User: Which surface of the target, the cyanobacterial nitrogen regulatory protein P-II, does this 63-residue minibinder cover?
Target: MFESPHPSLQTVKKVDIIVSHALLEETLSVLDVVGVSGYTVLGNASGKGDRGLSRDDLDCDYSGNYIMTVCNSDEQLNRLIDKIQPFLKKAGGIFVVTTAQWLTH
Starting binder: SPIIFSGKKPSREQLIMFLAIMDPDVTKEELESMSLEELKEYFKDFLKENGFKGYDVDGEEIN

Structure prediction before any mutation:
């Protein structure tokens, strides 16, 4: 059990995911199936992603897609890990879990 | 402790994105100036310094 330093803070698991552009939609589908409360996507984060592809960087491969979400239970986190690991093993990518504090009320 | 699952060896671009997001002490421009081998070493050092558990760019356990 994580102890919160402030009554309005909840300890959660922050999840950072970096996948190839080709896997973005599947990764988002996994997040929806797992039922995370929300997520943030930095698609085409090559520095030009805010307006889509600015160059003919047709292989926004290096831009990868950065996705951040939060899991509020070990069960939810474990389901996410189980569904994502095959993607990472087959196509590569980075998946990171850190303990974080989330402001709730 | 942070936990990392790196699939097959991450691409140069994935390493840069990860480090630019996770390490406040380095800029994307600095990372882009590194060779792939320099990036791999920086990544491994970053994981060790920050107590990550899991696998590194070469598929080695870092626990």
């Amino acid at each position: 059990m994580f102890e919160s330093p402030h009554p309005s803070l909840q300890t959660v698991k922050k999840v950072d995911i970096i996948v190839s552009h080709a896997l973005l939609e599947e990764t988002l589908s996994v997040l929806d199936v797992v039922g995370v409360s929300g997520y943030t996507v930095l698609g085409n984060a090559s520095g030009k992603g805010d307006r889509g592809l600015s160059r003919d960087d047709l292989d926004c491969d290096y831009s990868g897609n950065y996705i951040m979400t939060v899991c509020n239970s070990d069960e939810q986190l474990n389901r996410l890990i189980d569904k994502i690991q095959p993607f990472l093993k087959k196509a590569g990518g980075i998946f990171v879990v850190t303990t974080a504090q989330w402001l709730t009320h | 402790s942070p936990i990392i699952f790196s699939g097959k060896k991450p691409s140069r671009e994935q390493l840069i994105m990860f480090l630019a997001i996770m390490d406040p002490d380095v800029t994307k421009e600095e990372l882009e100036s590194m060779s792939l081998e320099e990036l791999k070493e920086y990544f491994k050092d970053f994981l060790k310094e920050n107590g990550f558990k899991g696998y590194d760019v070469d598929g080695e356990e870092i626990n």

Expert: It covers a largely hydrophobic patch of β-sheet and the neighboring helix. The binder's first strand pairs with the target strand around F95 and V97, while its first helix lies across the target's I18, Y66 and V96. All structures and binding effects here are computed, not measured.

User: Binder I3 forms a backbone hydrogen bond with target V97. What does I3F do?

Expert: It is predicted to be deleterious, so the starting design remains the current lead. No reliable pose emerges, leaving the cause unclear.

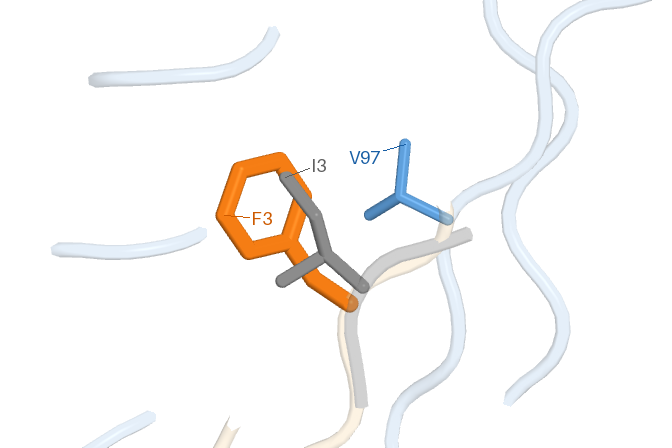
I3F beside target V97, with the old side chain gray, the new one orange and the target blue. Only one of the repeated predictions is pictured each time, with dashes for its possible hydrogen bonds; some don't hold up in repeat predictions, and the text doesn't count them.

User: What about F5L+P10D+Q14F+I21M? On the target, F5 touches I81 and F95 and pairs with the F95 backbone, P10 meets I94, Q14 meets I18, and I21 meets Y66.

Expert: Computed binding goes down, and the lead stays. The mutant's placement is uncertain. With four contacting residues changed together, none can be singled out.

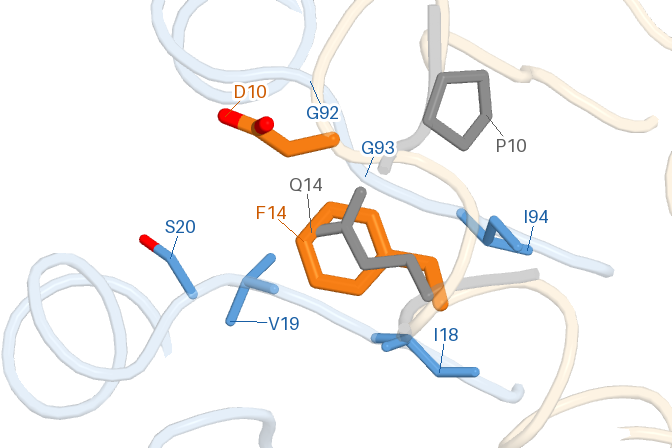
Q14F and P10D near target I18, G93 and I94.

User: And K8H+K28L? K8 bonds backbone to backbone with target L88, while K28, in the second helix, has no lasting contact.

Expert: The pair is predicted to be neutral and is not kept. Neither new residue engages the target steadily, so the bond to L88 seems dispensable in this design.

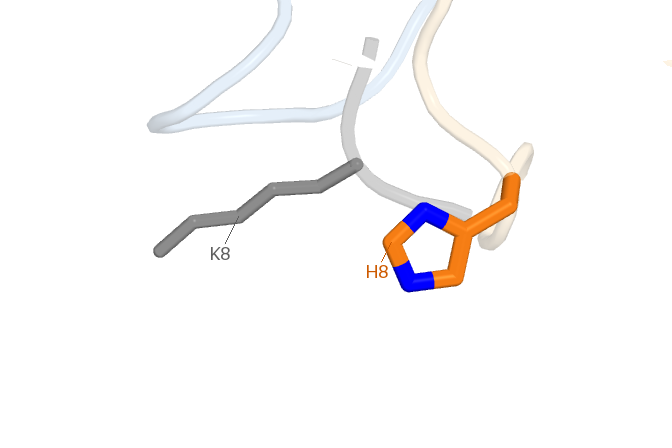
K8H, with the old binder laid onto the new pose and no target residue close enough to draw.

User: How does S1L+I3E+F5A+M22K fare? S1 grazes target V97, I3 and F5 pair with the target strand, and M22 rests against target D16.

Expert: It is expected to be a weaker binder and is dropped. There is no dependable pose, but trading three hydrophobic side chains for two charges and a methyl group plausibly leaves less to bury.

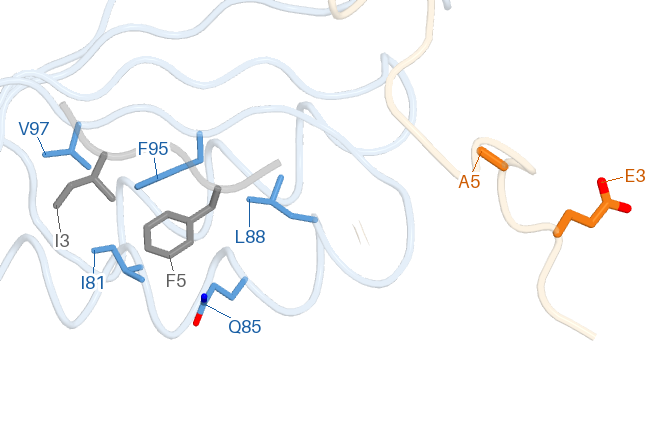
F5A and I3E laid onto the earlier design's pose, near target I81, L88, F95 and V97.

User: Consider P2N+Q14E+M22F. P2 brushes target V97 and T98, Q14 lies on target I18, and M22 on target D16.

Expert: This is predicted to boost binding, and it becomes the current lead. N2 packs against target T98 and hydrogen-bonds to it. E14 keeps I18 and adds a hydrogen bond to the target's G93 backbone. F22 reaches from D16 to target V96, although binder F52 loses its packing there. Polar groups finding partners and a ring covering a valine could all help, so the credit is shared.

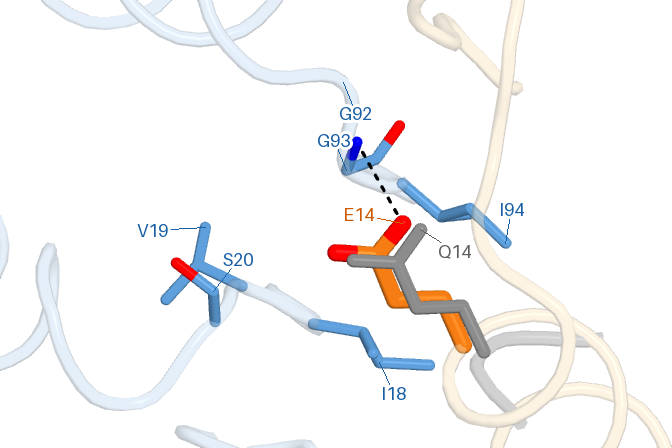
Q14E near target I18, S20 and G93.

User: What comes of I4V+F5I? In the lead, I4 touches target I94 and V96, and F5 packs on and pairs with target F95.

Expert: Computed binding goes up, making this the new lead. V4 retains only V96, while I5 keeps both F95 interactions and adds target L88. Binder N2 also gains a bond to the target's T99 backbone. Beta-branched residues suit strands, and isoleucine may fit better between the target's strand and helix, though neither mutation is isolated.

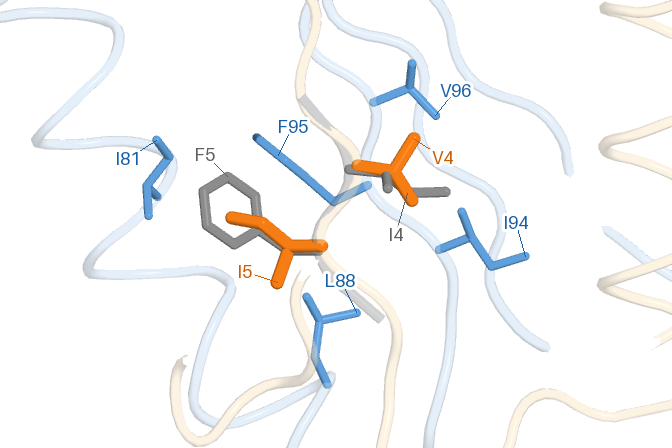
F5I and I4V among target I81, L88, I94, F95 and V96.

User: And K8D+F52Y? In this lead, loop residue K8 has no stable contact, and F52 only skims target V96.

Expert: No real change is predicted, so the lead holds. D8 lightly touches target L88 and K89, and Y52 still skims V96. These contacts are probably too marginal to matter here.

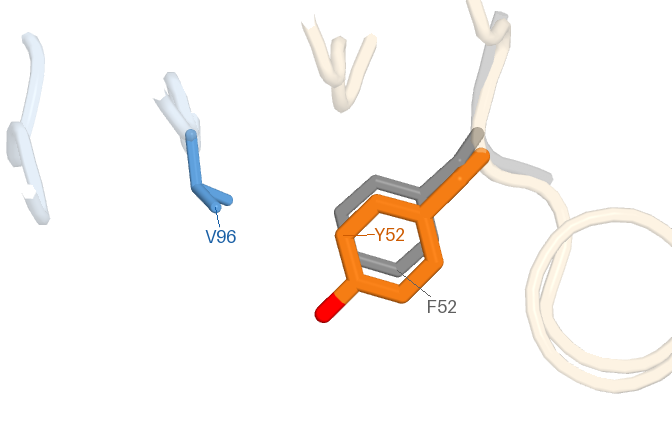
F52Y beside target V96.

User: What about I5V+S6D+I21Y+F22I? On the target, I5 contacts L88 and F95, S6 grazes G93 and I94, I21 sits on Y66, and F22 spans D16 and V96.

Expert: The result is a large predicted loss, and the mutant is set aside. Its pose is unresolved. Smaller side chains at 5 and 22 may leave gaps, but the charge at 6 or the bulk at 21 could also be responsible.

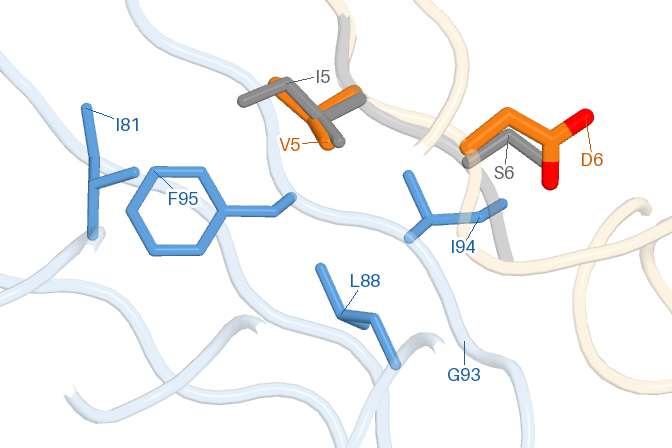
I5V and S6D near target I81, L88, G93, I94 and F95.

User: How about M17F+F22M+D58Q? M17 lies against target I18, G64 and Y66, F22 against D16 and V96, and loop residue D58 just reaches target K89.

Expert: These are predicted to diminish binding sharply, leaving the lead in place. No convincing pose appears. Possibly a rigid ring fits poorly where flexible methionine lay, while reverting position 22 gives up coverage of V96.

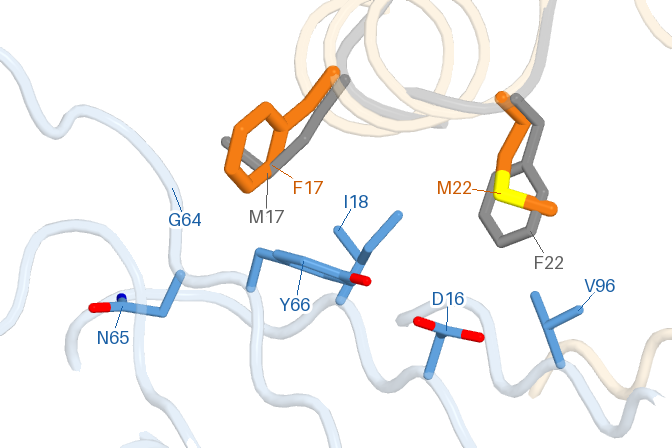
M17F and F22M laid onto the earlier design's pose, near target D16, I18, Y66 and V96.

User: Take I3Y+I5S. I3 pairs with target V97, and I5 pairs with target F95 while packing on it and L88.

Expert: This is expected to be a much weaker binder and is not kept. Both backbone pairings survive, and Y3 even packs on V97. However, S5 loses the side-chain contacts, and binder E14 lets go of target G93 and I94. A small polar residue facing a hydrophobic site is the likelier culprit, suggesting that strand pairing alone is insufficient.

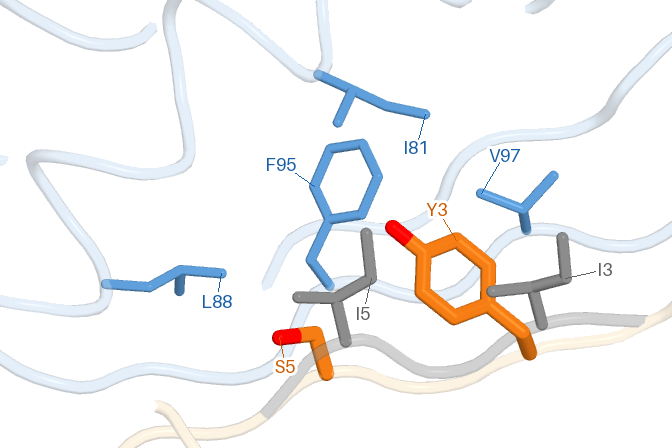
I5S and I3Y near target I81, L88, F95 and V97.

User: What does V4G+E14R+M17F+I21L do? V4 covers target V96, and E14 touches target I18, G93 and I94, bonding to the G93 backbone. M17 meets I18, G64 and Y66, and I21 also meets Y66.

Expert: Computed binding falls steeply, so the lead stands. Without a trustworthy pose, explanations are tentative: glycine favors strands poorly, and arginine reverses the charge at 14. M17F has now appeared in two large predicted losses, though never alone.

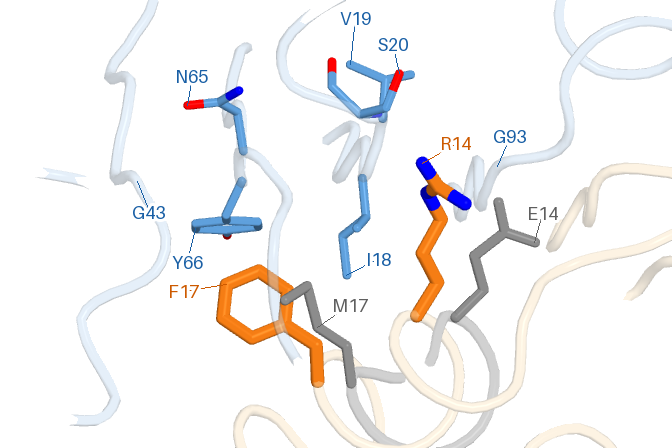
E14R and M17F near target I18, S20, N65, Y66 and G93.

User: And P10V alone? This loop proline has no persistent target contact in the lead.

Expert: It is predicted to be neutral and is not adopted. V10 packs on target I94, and binder K9 reaches target A91, but E14 loses its packing on G93 and I94. The changes may cancel out.

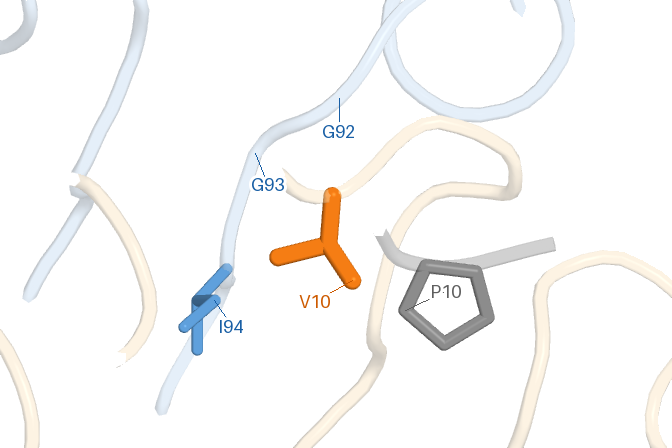
P10V beside target G92, G93 and I94.

User: What about I3F+V4A? I3 has its backbone bond to target V97, and V4 packs on target V96.

Expert: Computed binding stays about level, as the lead does not give way. F3 keeps the bond and packs on target I81 and V97, whereas A4 hardly reaches F95 and V96. Extra burial at one position may offset less at the next.

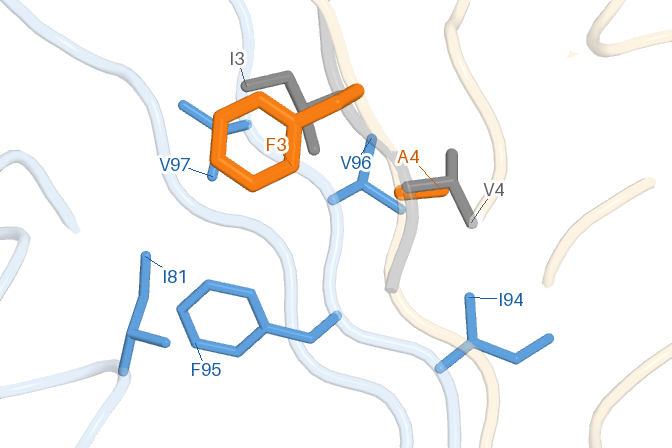
I3F and V4A near target I81, F95, V96 and V97.

User: What does I3F do by itself in this lead, where I3 still just pairs with target V97?

Expert: Here it is predicted to be beneficial, and it becomes the current lead. F3 again adds packing on target I81 and V97. Comparison with the previous mutant suggests that valine at 4 contributes more than alanine. The same mutation was a predicted loss in the starting design, so context matters. Perhaps replacing F5, which also touched I81, made room for the ring, but other positions differ too.

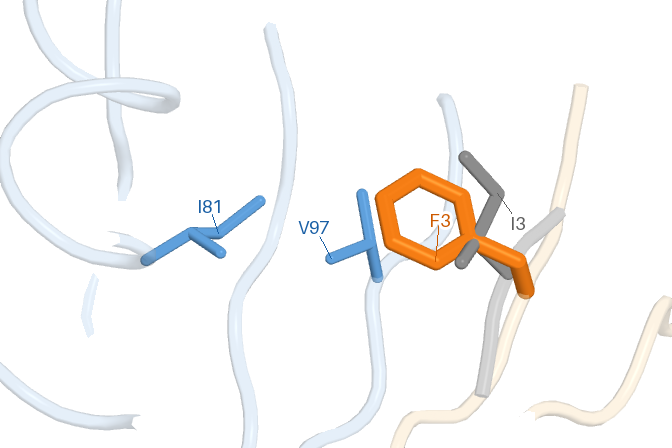
I3F beside target I81 and V97.

User: How does N2K+E14Q+A20L+F52Y compare? N2 touches target T98 and bonds to the T99 backbone, and E14 touches target I18 and I94 and bonds to G93. A20 has no steady contact, and F52 now rests on target V96.

Expert: The set is predicted to be neutral, so the lead remains. K2 only grazes target V97, but binder S1 takes over bonding to T99. Q14 keeps I18 and the G93 bond, Y52 keeps V96, and L20 stays unengaged. Preserving or replacing most contacts probably explains the tie.

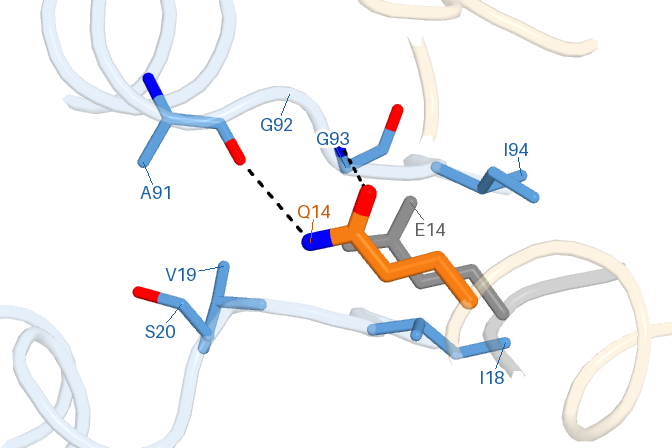
E14Q near target I18, S20, G93 and I94.

User: And N2Q+E14Q, starting from those same contacts at 2 and 14?

Expert: Little difference in binding is expected, and it is not carried forward. Q2 packs on target T98, S1 again bonds to T99, and Q14 holds I18 and G93. The negative charge at 14 therefore looks unnecessary.

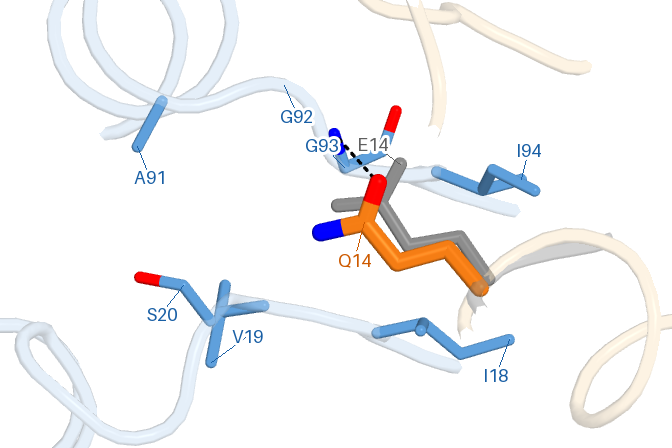
E14Q beside target I18, G92, G93 and I94.

User: What about S6V+K8D+K9G+P10V? S6 brushes target G93 and I94, and the three loop residues make no lasting contact.

Expert: This is a predicted gain and becomes the current lead. D8 forms backbone hydrogen bonds with target L88 and G92 and packs on K89. V10 covers target I94, while V6 and G9 only graze G93 and G92, respectively. Binder V57 gains a bond to target Q85, and binder F43 leaves I94. K8D and P10V each appeared in neutral mutants earlier, so the combination may matter. Glycine could let the loop settle, and removing two lysines may ease its approach to K89.

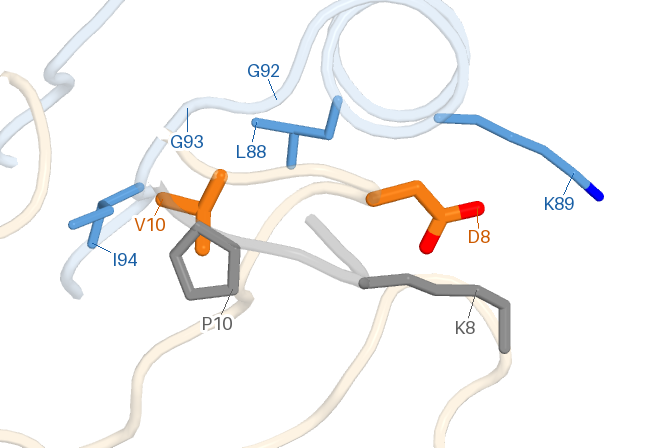
K8D and P10V near target L88, K89, G92, G93 and I94.

User: Which design is best overall?

Expert: That last lead, which carries P2N+I3F+I4V+F5I+S6V+K8D+K9G+P10V+Q14E+M22F. It is predicted to bind far better than the start, with a confidently modelled interface.
Final binder: SNFVIVGDGVSREELIMFLAIFDPDVTKEELESMSLEELKEYFKDFLKENGFKGYDVDGEEIN

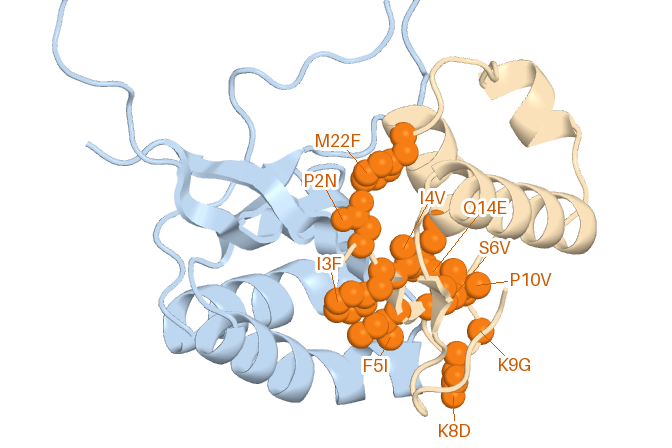
The final complex, with the target pale blue, the binder pale orange and side chains that differ from the start as orange spheres.

User: So what does this target want from a binder?

Expert: The predictions favor a strand that pairs with target F95 and V97 and brings hydrophobic side chains with it. That means isoleucine at binder position 5 against the target's I81, L88 and F95, valine at 4 over V96, and, in that setting, phenylalanine at 3 against I81 and V97. The following loop does best with backbone bonds to target L88, G92 and G93, and with D8, G9 and V10 together. Binder D58 adds a salt bridge to target K89.

On the binder's helix, the favored design has M17 and F18 over target I18, I21 on Y66, and F22 across D16 and V96. Position 14 accepts glutamate or glutamine for bonding to target G93, and position 2 tolerates several polar residues.

The predictions argue against small or polar residues at 5 and against shrinking 4 below valine. Phenylalanine at 17, arginine at 14 and replacing the ring at 22 are also suspect, although each appears only alongside other mutations.